A leucine on a helix of bacterial sulfopyruvate decarboxylase subunit alpha offers a hydrophobic knob that a minibinder can flank with its own helices. Every structure and ranking here comes from computation, with no experiment behind it.

Target sequence: MMWAEAIVEELKAGGIEYIAYVPDAVLQHVLERMEKDPFFRLIPTAREEEGIGVISGAYLGGKRGAMLLQSSGLGNSVNTLASLNVPHQIPLLILVSQRGELEEFNICQVPMGRAVRPIFDALGILHFTLQREEEIRKRVQGAIFSAYSTRLPVALILSTLLTGGKRG

Starting binder: QFYFDFENSDELKMVMILLKYLFKFLKLTGIDFSEEKMIEFAKKLLEKAKKKPKTIVDEIRDFFLEFKKNN

The two are predicted to dock like this:
């Protein structure tokens, strides 16, 4: 998967060493590559807000990290982002595996999938959608730079068009 | 400015939350930082609170990095 390889390479180049995640089929393409590279430290979490907290701890420890989550999991991250990361200027990169859009087959994924961008807008969190492979390197680089320069969370949204989604 | 206002329970709660996440990160990543060092760090952080013109986040981050370098 060329899109997954490009993401991993740019995360490494940007020093994003600590990766918190909740298991997801689409993000598995990224996680599998990271698992093979000793640069990355993968931290599975049961809930998305826990992962956000751990990566906030990474920043306090002088390190950089990302939270990898499916769009349906953004809902339980909102309070942490709104009350911890944004007001106290604790940066991280958030990678969102987007559901509830093109070719979505599970209605339970639609409401939160539709809400992803509005939630980020409401919280004042910069976000960029990755739709094509040629966008990846520039947008990942720019997202990392923006997050750690402004000391705010920044999100990258992996569209179904880019990833092929969870069709099996 | 880094200030602890102990009459303001919201600031104390935030310090405790930030320390929780820092220590959880250290434990989950295998960075050696004993419970005794965590307690010592927390005590020293509270002693230095009024002496530094930094945000709570900056104070914890900068002091942790200095403390870890010497330990």
């Amino acid at each position: 998967m060329m899109w997954a390889e490009a993401i991993v390479e740019e995360l490494k180049a940007g020093g994003i060493e600590y990766i918190a995640y909740v298991p997801d089929a689409v993000l598995q393409h990224v996680l599998e590559r990271m698992e093979k590279d000793p640069f990355f430290r993968l931290i599975p979490t049961a809930r998305e807000e826990e992962g956000i907290g751990v990566i906030s701890g990474a920043y306090l420890g002088g390190k950089r990290g990302a939270m990898l989550l499916q769009s349906s999991g953004l809902g339980n991250s909102v309070n942490t982002l709104a009350s911890l990361n944004v007001p106290h200027q604790i940066p991280l990169l958030i990678l969102v595996s987007q559901r509830g859009e093109l070719e979505e087959f599970n209605i339970c994924q639609v409401p939160m999938g539709r809400a992803v961008r509005p939630i980020f807008d409401a919280l004042g969190i910069l976000h960029f959608t990755l739709q094509r492979e040629e966008e990846i390197r520039k947008r990942v680089q720019g997202a990392i730079f923006s997050a750690y320069s402004t000391r705010l969370p920044v999100a990258l949204i992996l569209s179904t068009l880019l990833t092929g989604g969870k069709r099996g | 400015q880094f200030y602890f206002d102990f009459e303001n329970s919201d600031e104390l709660k935030m310090v405790m939350i930030l320390l929780k996440y820092l220590f959880k990160f250290l434990k989950l990543t295998g960075i050696d930082f004993s419970e005794e060092k965590m307690i010592e760090f927390a005590k020293k952080l509270l002693e230095k609170a009024k002496k530094k013109p930094k945000t709570i986040v900056d104070e914890i981050r900068d002091f942790f990095l200095e403390f870890k370098k010497n330990n």

That leucine, target L60, meets binder L18 and L22 from helix 1 and I60 and R61 from helix 3. Helix 1 stretches from target H88 to target Y18, while helix 3 runs past target Y59.

Problem: What happens when binder helix 3 takes V to A at position 57?

Solution: The candidate ranks lower than the start. Valine rests against target Y59, H88 and I90, whereas the alanine version cannot be placed reliably. A lone methyl may cover too little of this patch in the starting design.

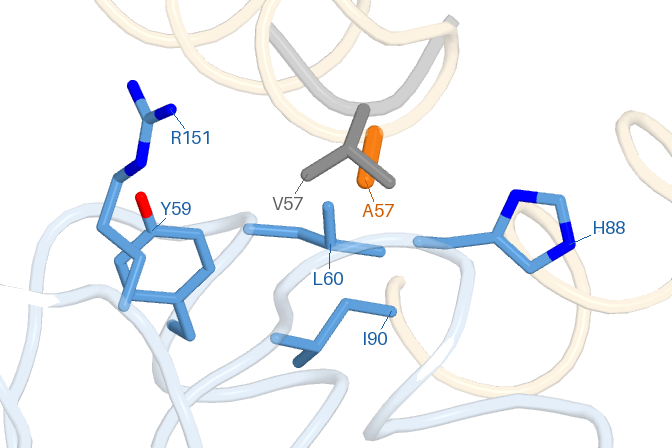
V to A at position 57, with the old side chain gray, the new one orange, and target Y59, H88 and I90 among the blue residues. Here and below, any dashes link polar atoms that lie close in one sampled model; the discussion ignores those that don't recur across predictions.

Problem: How does F to Q at position 25, in helix 1, fare?

Solution: It also ranks lower. The ring lies across target Y18, V54, G57, A58 and K63, and glutamine yields no dependable binding mode. A polar amide probably suits this largely nonpolar surface poorly.

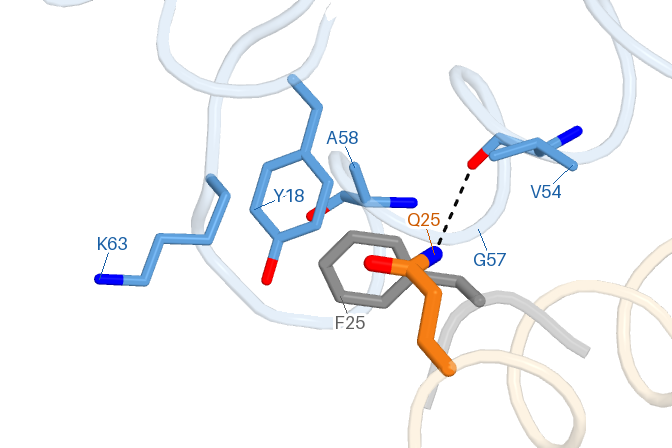
F to Q at position 25, beside target Y18, V54, G57, A58 and K63.

Problem: Suppose we combine F to Y at position 2, D to K at 10, K to A at 24 and F to Y at 67?

Solution: Ranking far higher, this becomes the best design so far. Only binder K24 has steady target contacts beforehand, touching V54 and forming a salt bridge with E50, and alanine gives these up. Binder F25 also leaves target V54, and binder T29 loses its backbone hydrogen bond to target R41. Those losses do not explain the gain, and no single substitution can take credit.

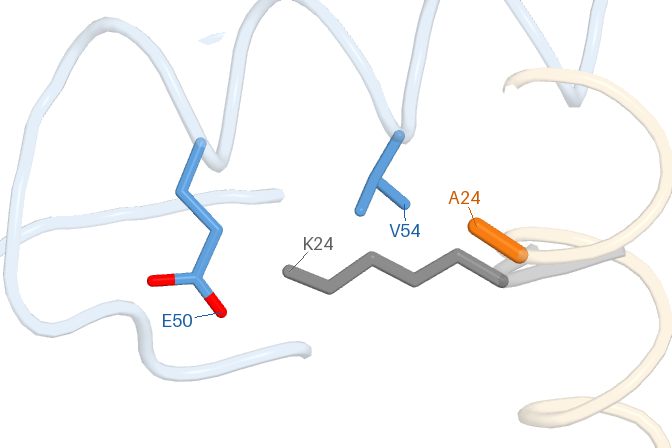
K to A at position 24, near target E50 and V54.

Problem: On this new background, what about L to Y at position 18?

Solution: The design ranks far lower. Leucine touches target L60; tyrosine instead meets target L84 and hydrogen-bonds to H88, which loses its contact with binder M14. The bulkier ring may disrupt more packing than its hydrogen bond repays.

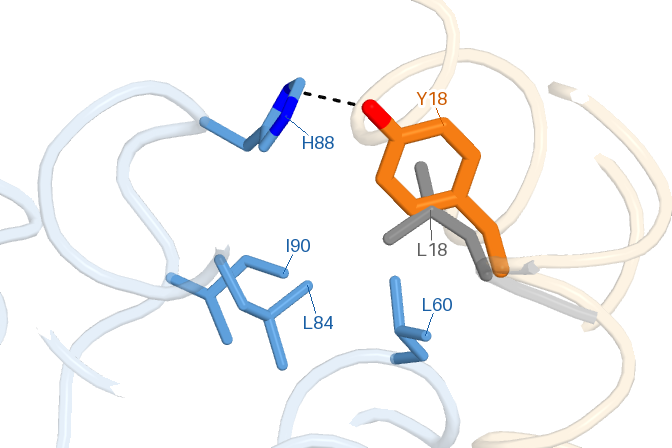
L to Y at position 18, among target L60, L84, H88 and I90.

Problem: What does V to A at position 57 do now?

Solution: The ranking is about level, and valine stays. Alanine keeps target I90 but loses Y59 and H88. New contacts may compensate: binder T55 meets target Q89, binder D58 hydrogen-bonds to target Y59, and binder R61 reaches target G62.

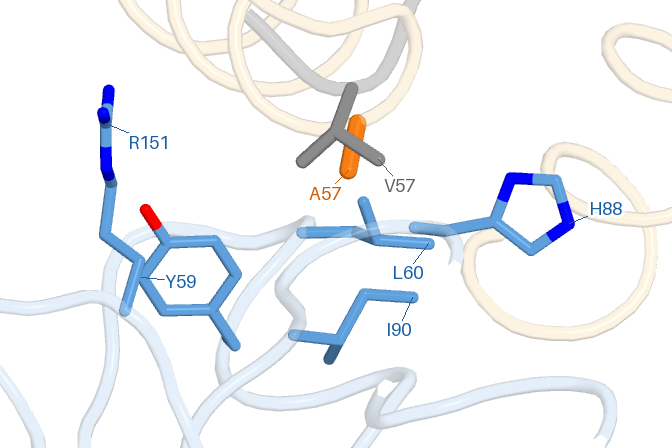
V to A at position 57, facing target Y59, H88 and I90.

Problem: Where does L to A at position 28 lead?

Solution: It ranks lower. This helix 1 side chain keeps target I43 but loses V54, while binder K68 approaches target K63. Reduced hydrophobic cover or repulsion between the lysines could be responsible.

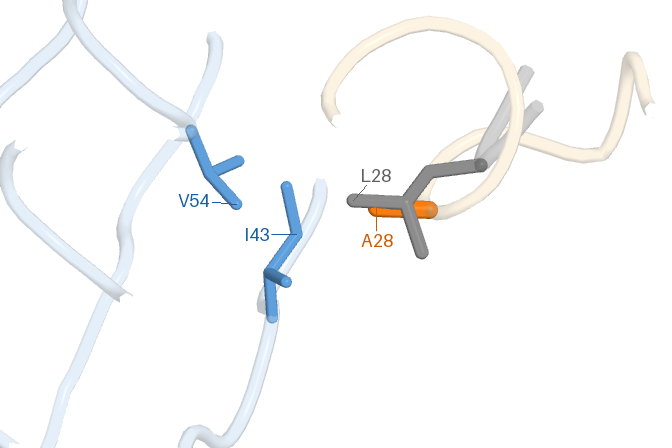
L to A at position 28, beside target I43 and V54.

Problem: And V to F at position 57?

Solution: This candidate ranks far lower, with no trustworthy placement. The space valine occupies against target Y59, H88 and I90 may be too tight for a phenyl ring.

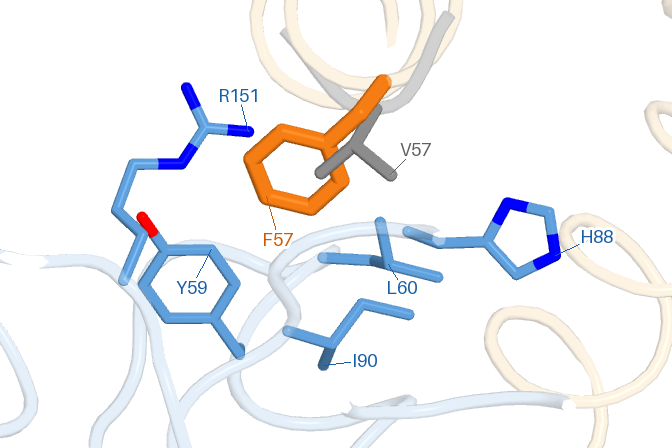
V to F at position 57, with target Y59, H88 and I90.

Problem: What follows from I to F at position 17, in helix 1?

Solution: The rank hardly moves, so isoleucine remains. It has no steady target partner, whereas phenylalanine reaches target L84 and binder L18 gains target H88. Binder K68 again nears target K63, perhaps offsetting the added packing.

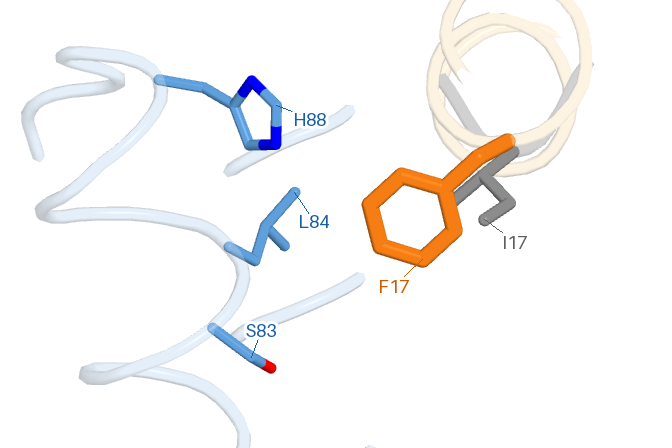
I to F at position 17, near target S83, L84 and H88.

Problem: How about E to A at position 59, in helix 3?

Solution: It ranks higher and is carried forward. Neither residue consistently touches the target, so contacts offer no explanation. Alanine's preference for helices might steady the segment bearing binder V57 and R61.

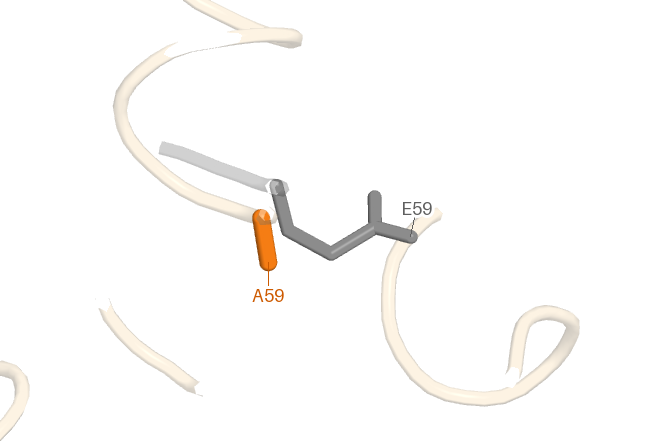
E to A at position 59, with no target residue close enough to draw.

Problem: What if we make Y to F at position 2, K to I at 51, A to E at 59 and Y to F at 67?

Solution: Together they rank far lower, and the binding mode becomes uncertain. None of these loop and helix 3 positions has a lasting target contact beforehand. Three substitutions undo earlier ones, and an effect on the binder's fold is possible.

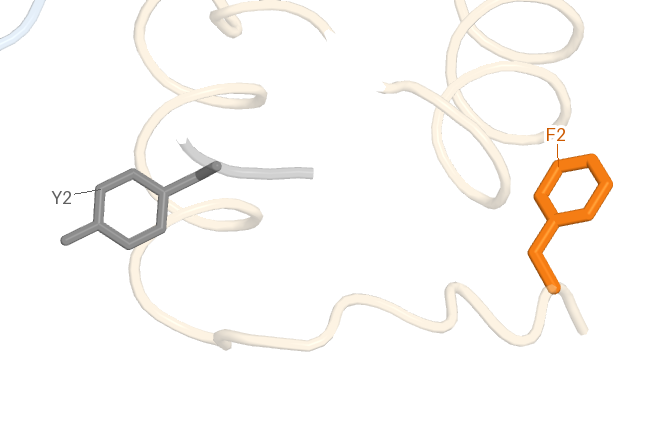
Y to F at position 2, overlaid on the earlier pose, with no target residue nearby.

Problem: With binder A59 in place, how does L to A at position 28 fare?

Solution: This time it ranks higher and becomes the best design so far. Alanine keeps target I43 but gives up V54 and a backbone hydrogen bond to R41. Binder F25 regains target V54, and target L60 trades binder L18 for V57. The smaller residue may let the helices settle differently in this background.

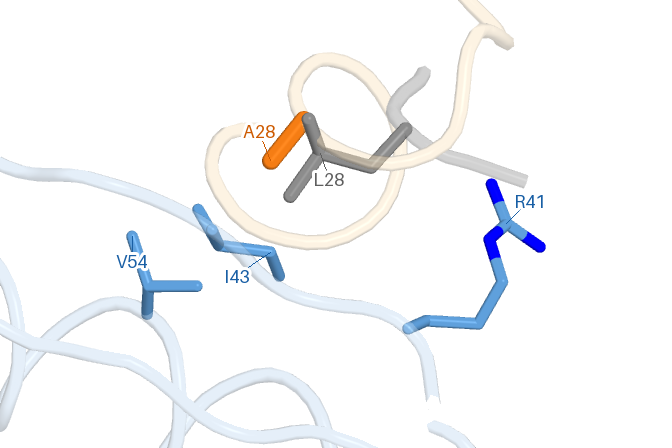
L to A at position 28, beside target R41, I43 and V54.

Problem: What comes of E to D at position 11, M to I at 14, V to A at 57 and F to S at 63?

Solution: The combination ranks far lower. Binder positions 11 and 63 stay off the interface, and 14 still meets target H88. Binder A57 keeps target I90 but loses Y59 and L60, and binder I60 also leaves that leucine. Thinner packing there may outweigh new contacts with target Q89 and Y59, though no substitution is isolated.

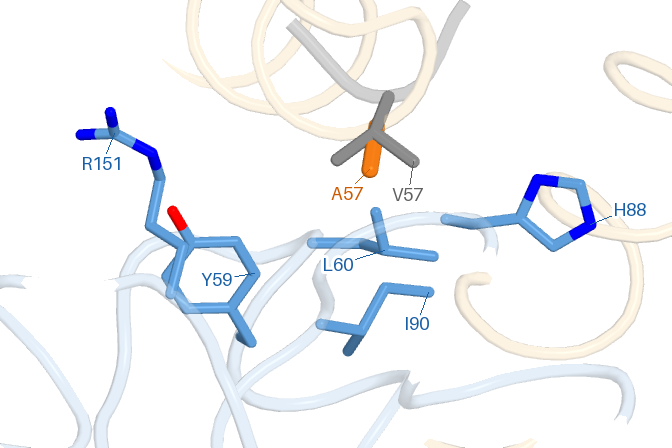
V to A at position 57, against target Y59, L60 and I90.

Problem: Suppose we take M to H at position 14, Y to S at 21, F to I at 25 and R to L at 61?

Solution: The result ranks far lower and lacks a convincing docked structure. The original residues engage target H88, G53, the G57 patch and the Y59 backbone, respectively. Removing aromatic surface along with arginine's hydrogen-bond donors plausibly costs too much.

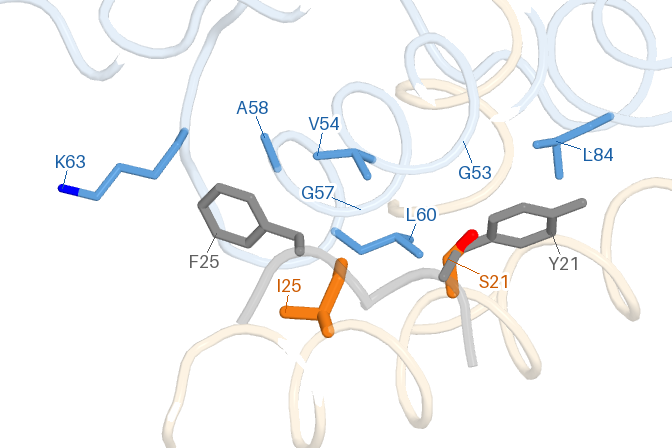
F to I at position 25 and Y to S at 21, overlaid on the earlier pose near target G53, G57 and L84.

Problem: What does M to K at position 16 bring?

Solution: It ranks far lower. Neither side chain holds a target contact, and binder L18 even regains target L60, so the interface gives no clear reason. A charge here might disturb how helix 1 packs within the binder.

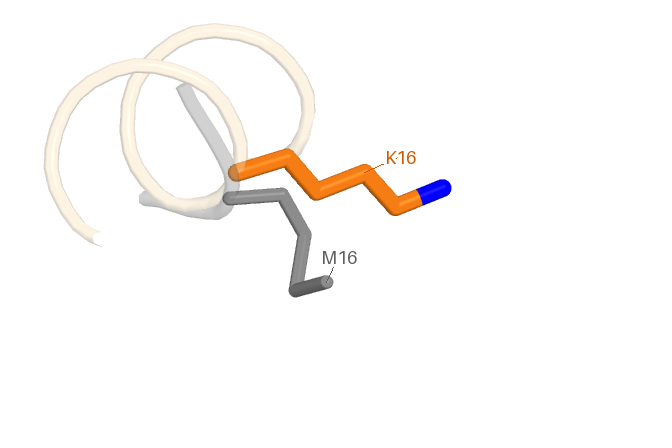
M to K at position 16, with no target residue in range.

Problem: How do L to V at position 18, F to L at 25, R to M at 61 and F to L at 64 fare together?

Solution: They rank far lower, leaving the binder's placement unresolved. Binder L18 only grazes the target beforehand, but F25 and F64 cover target G57 and G61, and binder R61 hydrogen-bonds to target Y59. Hydrophobic replacements may be insufficient where glycines expose flat surfaces suited to rings, although the effects cannot be separated.

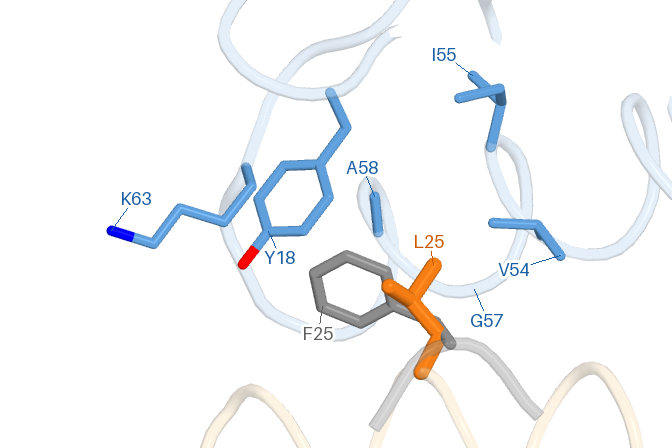
F to L at position 25, near target Y18, V54, G57 and A58.

Problem: What about M to I at position 14 alone?

Solution: The ranking is essentially unchanged, and methionine stays. Methionine leans on target H88 while isoleucine merely brushes it, suggesting some tolerance here.

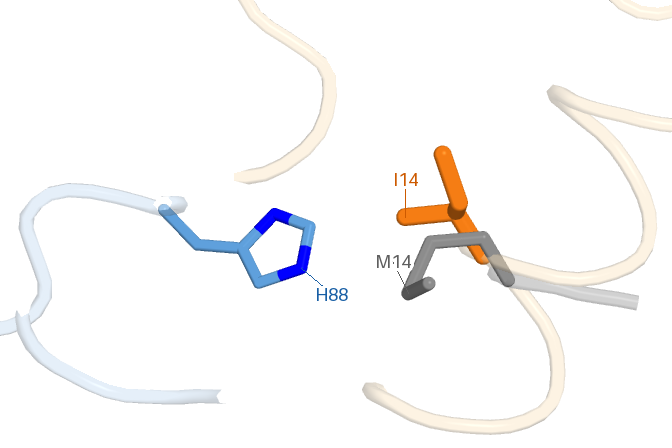
M to I at position 14, beside target H88.

Problem: And Q to N at position 1?

Solution: It ranks about the same and is not kept. Both are polar amides at the binder's tip, and neither steadily engages the target.

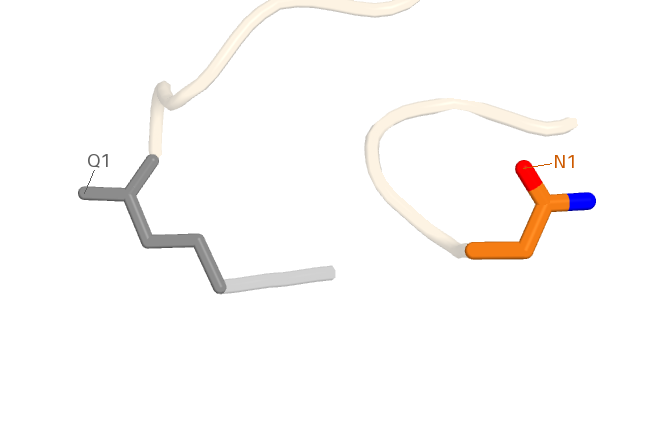
Q to N at position 1, with the old binder overlaid on the new pose and no target residue nearby.

The best design overall ranks far higher than the start and has a confidently predicted interface. Its new residues are Y2, K10, A24, A28, A59 and Y67.

Final binder: QYYFDFENSKELKMVMILLKYLFAFLKATGIDFSEEKMIEFAKKLLEKAKKKPKTIVDAIRDFFLEYKKNN

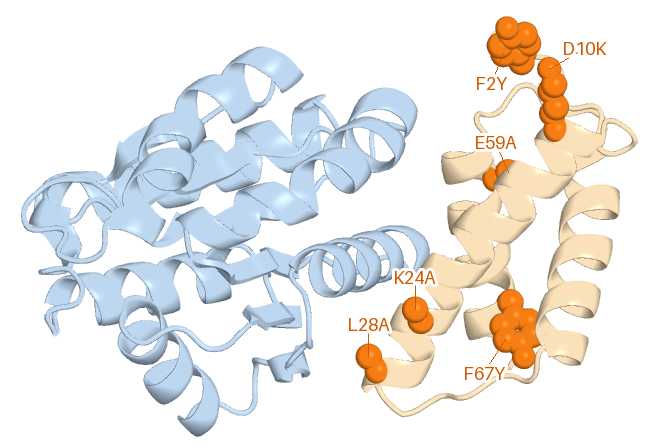
The final complex, with the target pale blue, the binder pale orange and the changed side chains as orange spheres.

What, then, does this target want? The predictions favor hydrophobic binder residues L22, V57 and I60 around target L60, with aromatic Y21, F25 and F64 over the target's glycines. Polar contacts complete the modelled interface: binder T29 with target R41, binder D58 with target R151, and binder R61 with the backbone of target Y59. Single substitutions most directly support phenylalanine at 25 and a compact side chain, preferably valine, at 57. Alanine is favored at 59, and at 28 only alongside it.

The predictions disfavor aromatic bulk at binder positions 18 and 57, glutamine at 25 and lysine at 16. They do not require a salt bridge to target E50, and they favor care even at positions that make no steady contact with the target.